Q: What surface does this minibinder cover on its target, a bacterial barnase inhibitor?

Target sequence: MTIILHFLRYIGRITMLTFTIDLTTVHSYFGLHEHLKEVFSLPDWYGRNMDALWDMLHCAFDEPATIEVIGVNGVRKDLKDVVRRLQLVLSYLEEEDGVLISYVRS

Starting binder sequence: SDIEEFLRLLEEFLENSESMSLEELRRLKEQVKEAALRMIASGAPREELIAVVSLYAQVHNAVKEKQ

Here is the predicted structure of the unmutated complex.
Amino acid sequence: MTIILHFLRYIGRITMLTFTIDLTTVHSYFGLHEHLKEVFSLPDWYGRNMDALWDMLHCAFDEPATIEVIGVNGVRKDLKDVVRRLQLVLSYLEEEDGVLISYVRS
Amino acid sequence: SDIEEFLRLLEEFLENSESMSLEELRRLKEQVKEAALRMIASGAPREELIAVVSLYAQVHNAVKEKQ
């Protein structure tokens, strides 16, 4: 039995967390944060800003996690800056917490 | 193939992780990410996705331990 086969058998017993941020459904600053609240099951008192998002998600995942982001390039012009701020938060989650970030249509 | 690249990266990590430098581990982390992104995009079976995302998390932990 190789060490690789042992690893593959172990992971057959675990799950992976998957989150999808679909920006094609987002049409306002408020709508962005309502979408994020829904995606991550955030509480009603979620502060609805990027610092609050970081605080909620940093170290929040006990299992391997991936976040898929759809539709970055198609956001409204007035939302481009807040979406860049979101991308920065996601990059910190990847660098600090090992969350894998995937951009489908950037 | 994507699965063949994943298995090569997995073997490299499992056999060498303790002797790898911080820079080598960071490079491995980026290579595992690239493999994972290709597997996600191609619709790889869920068990293979769990494997590569789990490897990514383990390589990340090794990077943090060496820092």

A: One part is largely hydrophobic: the target's helical I3, I4 and F7, with loop residues M16 and P64. The other runs from acidic E94, E96 and D97 through G98 to strand residues L100 and S102. The binder's first helix lies against the target's helical patch, its second reaches E94 and S102, and its third stretches from M16 to E96. All structures and outcomes here are computed, with each substitution's effect inferred from how a model rates the predicted interface.

Q: Is the L10V variant going to bind the target worse?

A: No, it is predicted to bind better. In the first helix, valine rests against the target's I4 and F7, just as leucine does. The shorter hydrophobic side chain may fit more comfortably, though the unchanged partners leave the gain unexplained. This candidate becomes the running best.

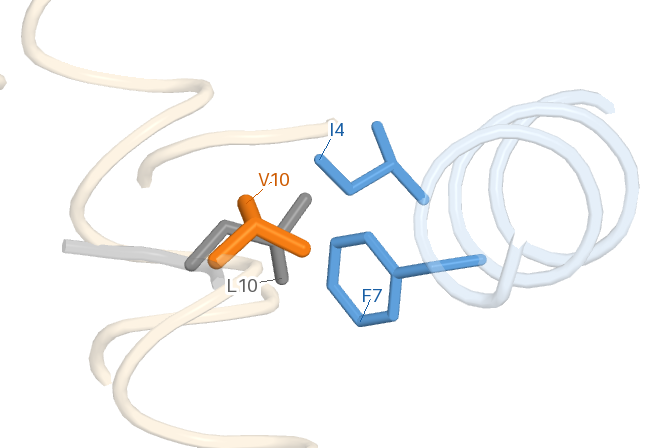
L10V beside the target's I4 and F7, with the old side chain gray, the new one orange and target residues blue. The close-ups each come from a single predicted structure, whose polar contacts are dashed; the description keeps to bonds found in a majority of the models.

Q: How does Y56F affect recognition of the target?

A: Predicted recognition suffers badly. In the third helix, Y56 lies against the target's E94, G98 and L100 and hydrogen-bonds to E94. Phenylalanine keeps the packing but lacks the hydroxyl for that bond, and the binder's K29 also loses its hydrogen bond to the E94 backbone. In this setting, those polar links seem to matter. Tyrosine stays.

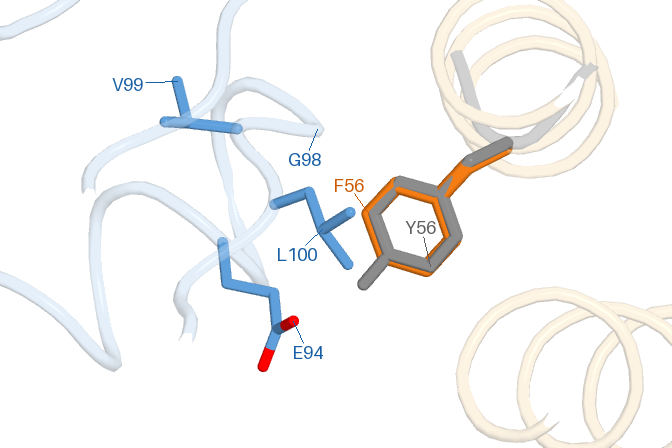
Y56F with the target's E94, G98, V99 and L100.

Q: Which direction does affinity move with Y56W?

A: Sharply downward, in the prediction. Tryptophan still touches the target's E94 and L100 and hydrogen-bonds to the G98 backbone, but the bonds to E94 from binder positions 56 and 29 again disappear. The larger ring and its new bond apparently cannot compensate, so it is dropped.

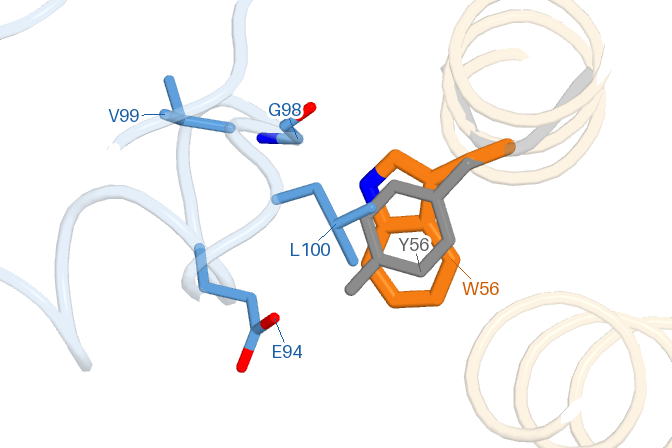
Y56W near the target's E94, G98, V99 and L100.

Q: My colleague thinks R46E, V53L and K64R together bind more poorly than the running best. Is that true?

A: Yes, the predicted loss is large, and the model cannot place the binder reliably. In the running best, these third-helix residues span the site: R46 hydrogen-bonds to the target's M16 backbone, V53 touches M16 and P64, and K64 forms a salt bridge with E96. Glutamate cannot donate arginine's hydrogen bond, which may contribute, but no substitution is isolated. None is kept.

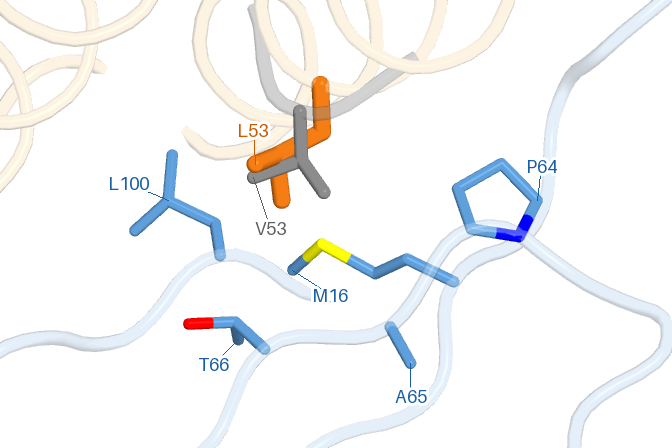
V53L among the target's M16, P64, A65, T66 and L100.

Q: Will V53I bind worse?

A: No, about equally, according to the model. Isoleucine keeps valine's contacts with the target's M16 and P64 and extends to L100. There seems to be room for the extra carbon but no clear benefit, so valine remains.

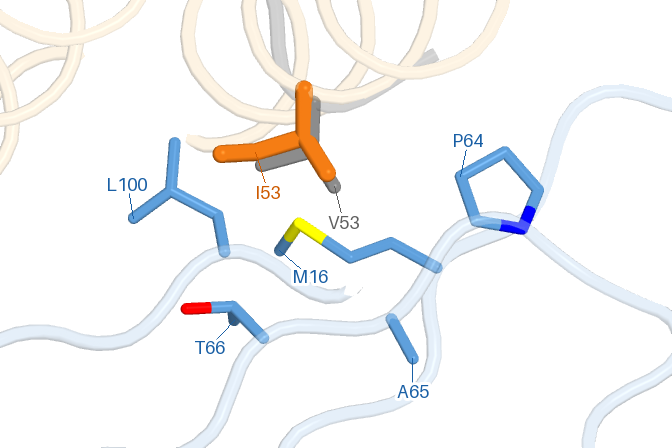
V53I with the target's M16, P64, A65, T66 and L100.

Q: What do L14W and E15Y do to recognition?

A: Modelled recognition falls steeply. In the first helix, tryptophan keeps leucine's contact with the target's F7 and adds Y10, while position 15 has no stable partner before or after. The binder's F6, A51 and A57 gain contacts with the target's I4, L8 and P64, respectively, but K29 loses its bond to the target's E94. The added bulk may unsettle the fit, and both substitutions are discarded.

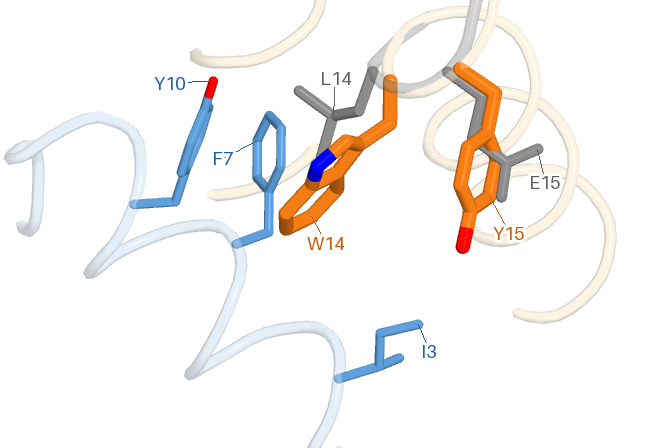
L14W and E15Y with the target's I3, F7 and Y10.

Q: Where does affinity go with L14V, A36V and L49I?

A: Far downward, the model predicts, with no dependable docking. Beforehand, L14 rests on the target's F7, while A36 in the second helix and L49 in the third only graze its L100 and M16. The new side chains all branch close to the backbone, which can strain helices, but the cause is unresolved. The running best stands.

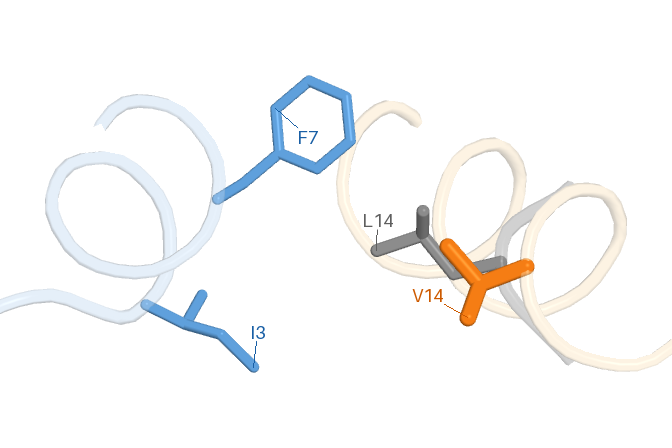
L14V beside the target's I3 and F7.

Q: Is my colleague right that L37P binds more poorly?

A: Yes, predicted binding is weaker. Leucine in the second helix touches the target's S102, and proline has no lasting contact. The binder shifts: its first helix gains contacts with the target's I3 and I4, while K29 and Y56 lose hydrogen bonds to the target's E94, and H60 to G98. Proline probably distorts the helix, since it lacks a backbone amide hydrogen. Leucine stays.

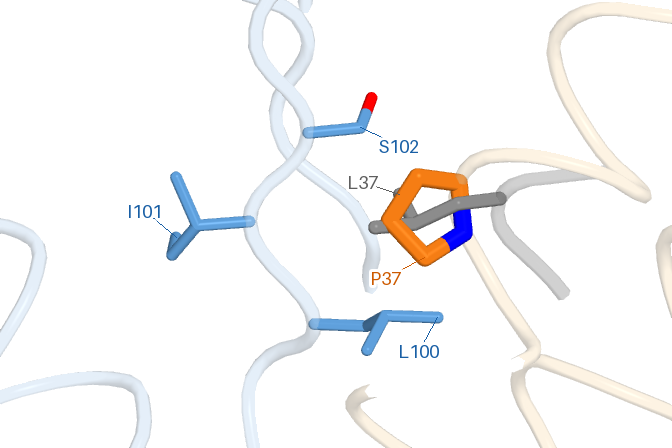
L37P near the target's L100, I101 and S102.

Q: Would L7Y, V10F and I40Y bind worse?

A: Yes, much worse in the prediction. Binder position 7 trades the target's L8 for I4 and a hydrogen bond to the M1 backbone, and F10 keeps valine's partners, I4 and F7. Position 40, which only brushes the target's L100 as isoleucine, now touches L100 and T66 and hydrogen-bonds to T66. The binder's A57 also reaches the target's P64. However, the binder's L14 leaves the target's F7, and Y56 loses E94 altogether. The new rings may displace more useful contacts, and none is retained.

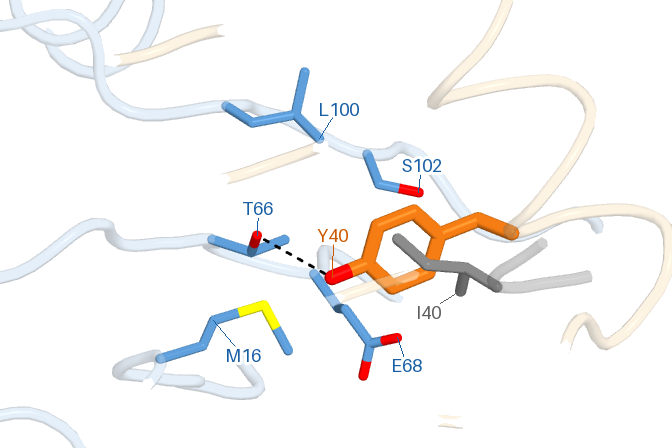
I40Y with the target's M16, T66, E68, L100 and S102.

Q: How is recognition affected by A51L, L55V and K64T?

A: It is expected to suffer greatly, and the binder's position becomes uncertain. In the running best's third helix, A51 sits against the target's I11, L55 skims F7, and K64 pairs with E96. Leucine might crowd alanine's space, and threonine cannot form the salt bridge, but their effects cannot be separated. The candidate is set aside.

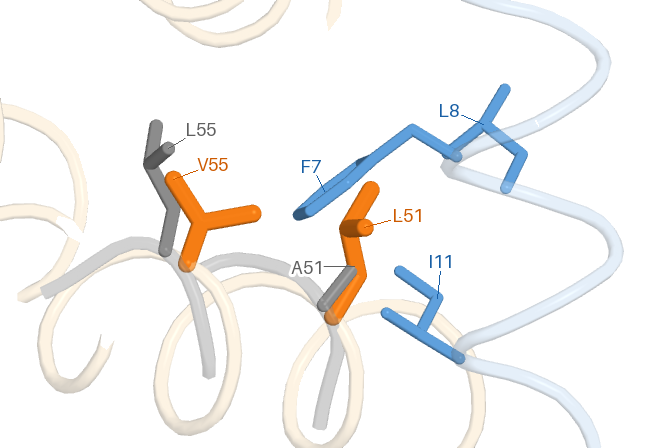
A51L and L55V near the target's F7, L8 and I11, with the variant laid onto the earlier design's pose.

Q: Which way does affinity move with E11S, E15Y and K29Y?

A: Downward, as computed. Serine gives up glutamate's contact with the target's I4, and position 15 stays unengaged. In the second helix, Y29 merely grazes the target's E94 and G98, without lysine's backbone hydrogen bond. The binder's K33 loses its packing on E94, H60 switches its bond from the target's E96 backbone to E95, and I50 gains the target's I14. A looser hold on the acidic stretch could explain the decline. Nothing carries forward.

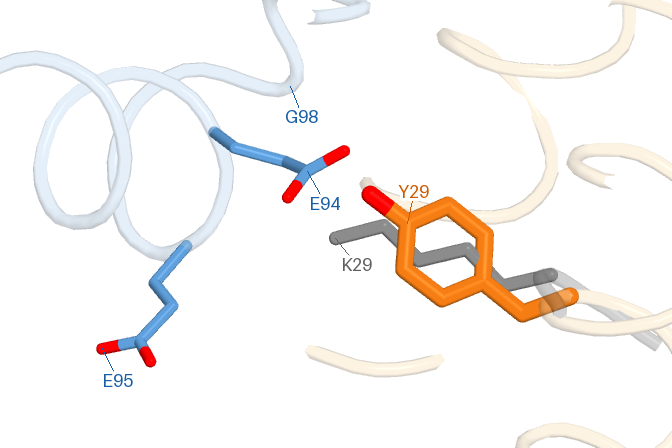
K29Y beside the target's E94, E95 and G98.

Q: My colleague expects F6A to bind more poorly than the running best. Does it?

A: Yes, by a wide predicted margin. The first helix's F6 lies against the target's L8, and alanine loses that hydrophobic contact. The distant bond from the binder's K29 to the target's E94 also goes, suggesting that the ring helps seat the whole binder. Phenylalanine stays.

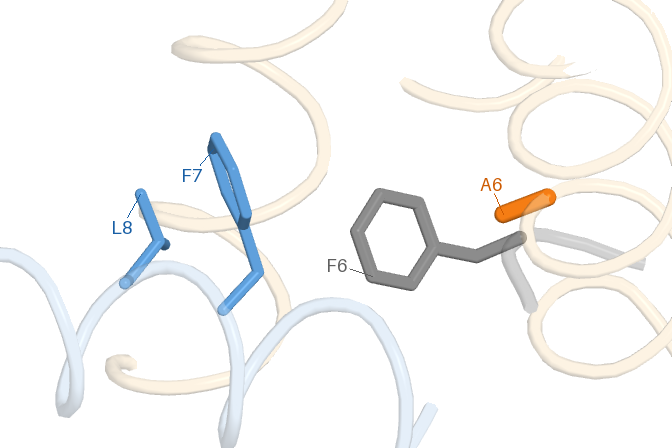
F6A with the target's F7 and L8.

Q: Are E15D and A51S going to make binding worse?

A: Yes, modelled binding is far weaker. Binder position 15 still has no steady partner, while serine at 51 loses alanine's contact with the target's I11 and only brushes L8. A hydroxyl may suit this hydrophobic spot poorly, and aspartate is less favorable in helices than glutamate. Either could contribute, and neither is kept.

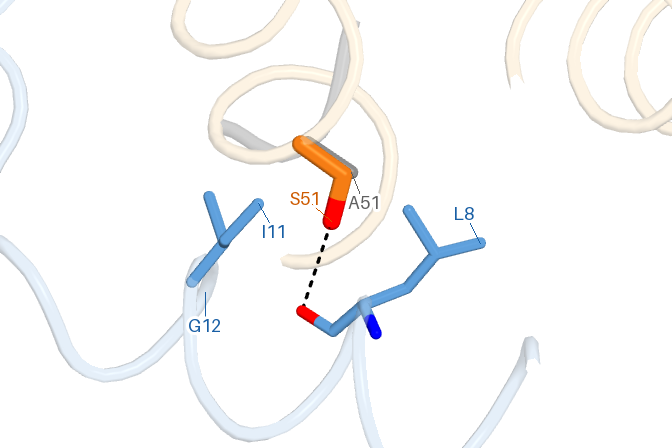
A51S near the target's L8, I11 and G12.

Q: What is the effect of I50T, S54T and A57K on recognition?

A: Predicted recognition improves. All lie in the third helix. T50 keeps isoleucine's contact with the target's M16 and adds I11 and I14, while T54 keeps serine's I11 and adds P64. Where alanine barely reaches the target's G98, K57 hydrogen-bonds to the D97 backbone. Threonine offers a compact shape with a methyl group for packing, and lysine brings reach and positive charge to an acidic region. The credit cannot be divided, and all three enter the running best.

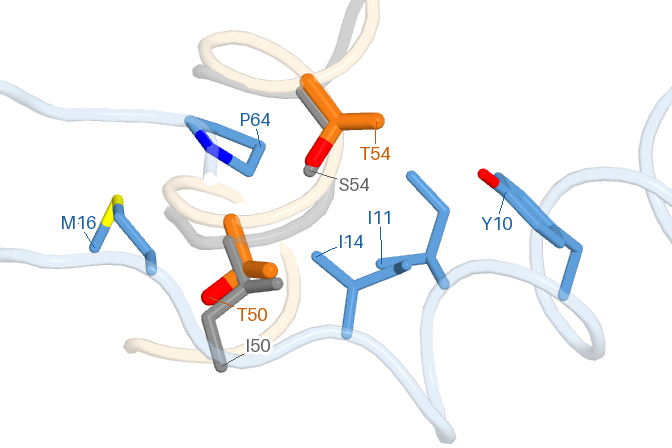
I50T and S54T with the target's Y10, I11, I14, M16 and P64.

Q: In which direction do I40K and Y56F move affinity?

A: Upward, the model predicts. Position 40 stays marginal, grazing the target's T66 and S102 instead of L100 and S102. F56 keeps tyrosine's packing on the target's E94, G98 and L100. The binder's V53 gains the target's T66 and K57 gains G98, while T50 lets go of I11.

Unlike in the earlier Y56F candidate, the tyrosine being replaced has no hydrogen bond to E94, so its hydroxyl may now be dispensable. I40K could also be responsible for the gain. Both substitutions join the running best.

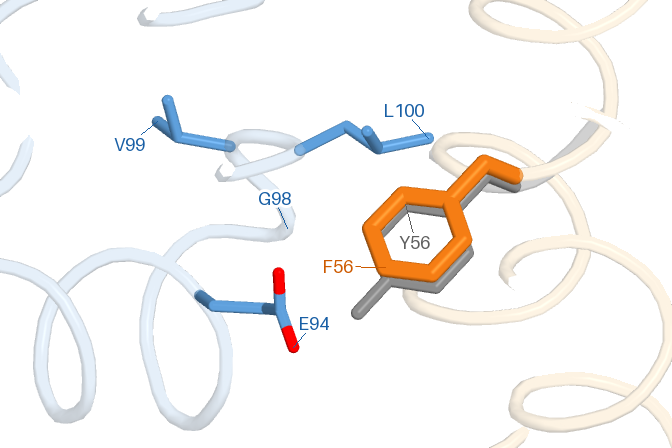
Y56F against the target's E94, G98, V99 and L100.

Q: Do A36E, K57A and K64Y bind more poorly, as my colleague thinks?

A: Yes, predicted binding drops steeply, and no trustworthy arrangement emerges. A36 only skims the target's L100, but K57 holds the D97 backbone and G98, and K64 pairs with E96. Removing these lysines and adding glutamate plausibly makes the binder a poorer match for the acidic surface. None is adopted.

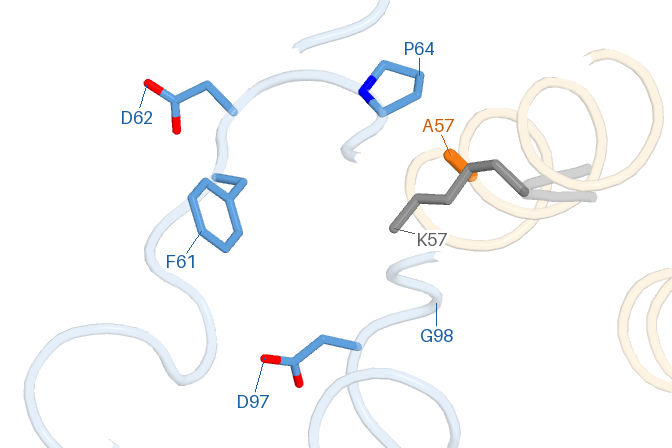
K57A with the target's F61, D62, P64, D97 and G98.

Q: Is a variant with E11F, L55Y and H60F going to bind worse?

A: Yes, far worse by prediction, with its placement left in doubt. In the running best, E11 grazes the target's I4, L55 rests on F7, and H60 lies along E96, D97 and G98, hydrogen-bonding to the E96 and G98 backbones. Phenylalanine cannot make those bonds, though crowding by the other rings may matter too. The running best is unchanged.

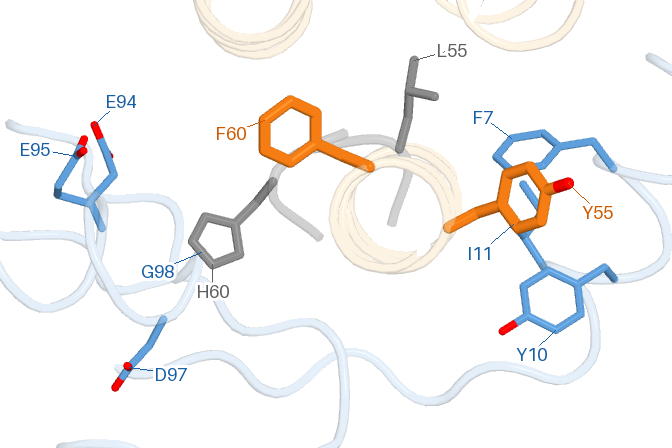
H60F and L55Y with the target's F7, Y10, I11, E94, E95, D97 and G98, the variant laid onto the earlier design's pose.

Q: Which design is best overall?

A: The one carrying L10V, I40K, I50T, S54T, Y56F and A57K. It is predicted to bind far better than the start, with a confidently modelled interface.

Final binder sequence: SDIEEFLRLVEEFLENSESMSLEELRRLKEQVKEAALRMKASGAPREELTAVVTLFKQVHNAVKEKQ

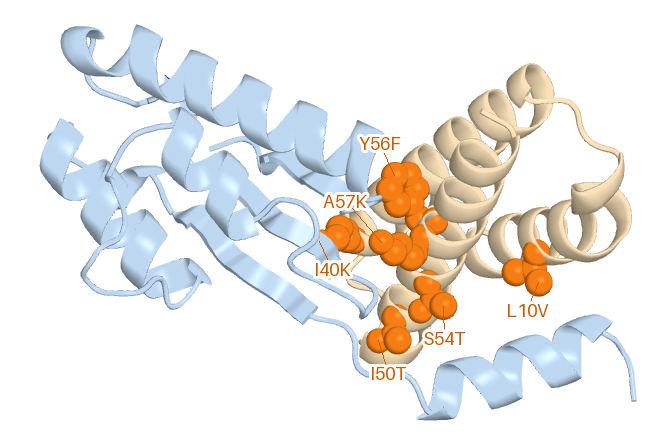
The whole final complex, with the target pale blue, the binder pale orange and side chains that differ from the start as orange spheres.

Q: What does this target want from a binder?

A: On the hydrophobic side, the predictions favor modestly sized side chains: the binder's V10, L14 and L55 on the target's F7, and T50, A51, V53 and T54 across I11, I14, M16 and P64. They also favor keeping the binder's F6 ring and L37, while R46 supplies a bond to the target's M16 backbone.

Along the target's E94 to G98, they favor hydrogen-bond donors and positive charge, provided by the binder's K29, K33, K57, H60 and K64. Position 56 suits tyrosine where it bonds to E94, and accepts phenylalanine in the final setting.

The predictions disfavor proline at 37, alanine at 6 and tryptophan at 56. Combinations that add bulky rings or remove those donors also fare poorly, though individual blame is uncertain. Extra contacts are no sure gain when established ones are lost.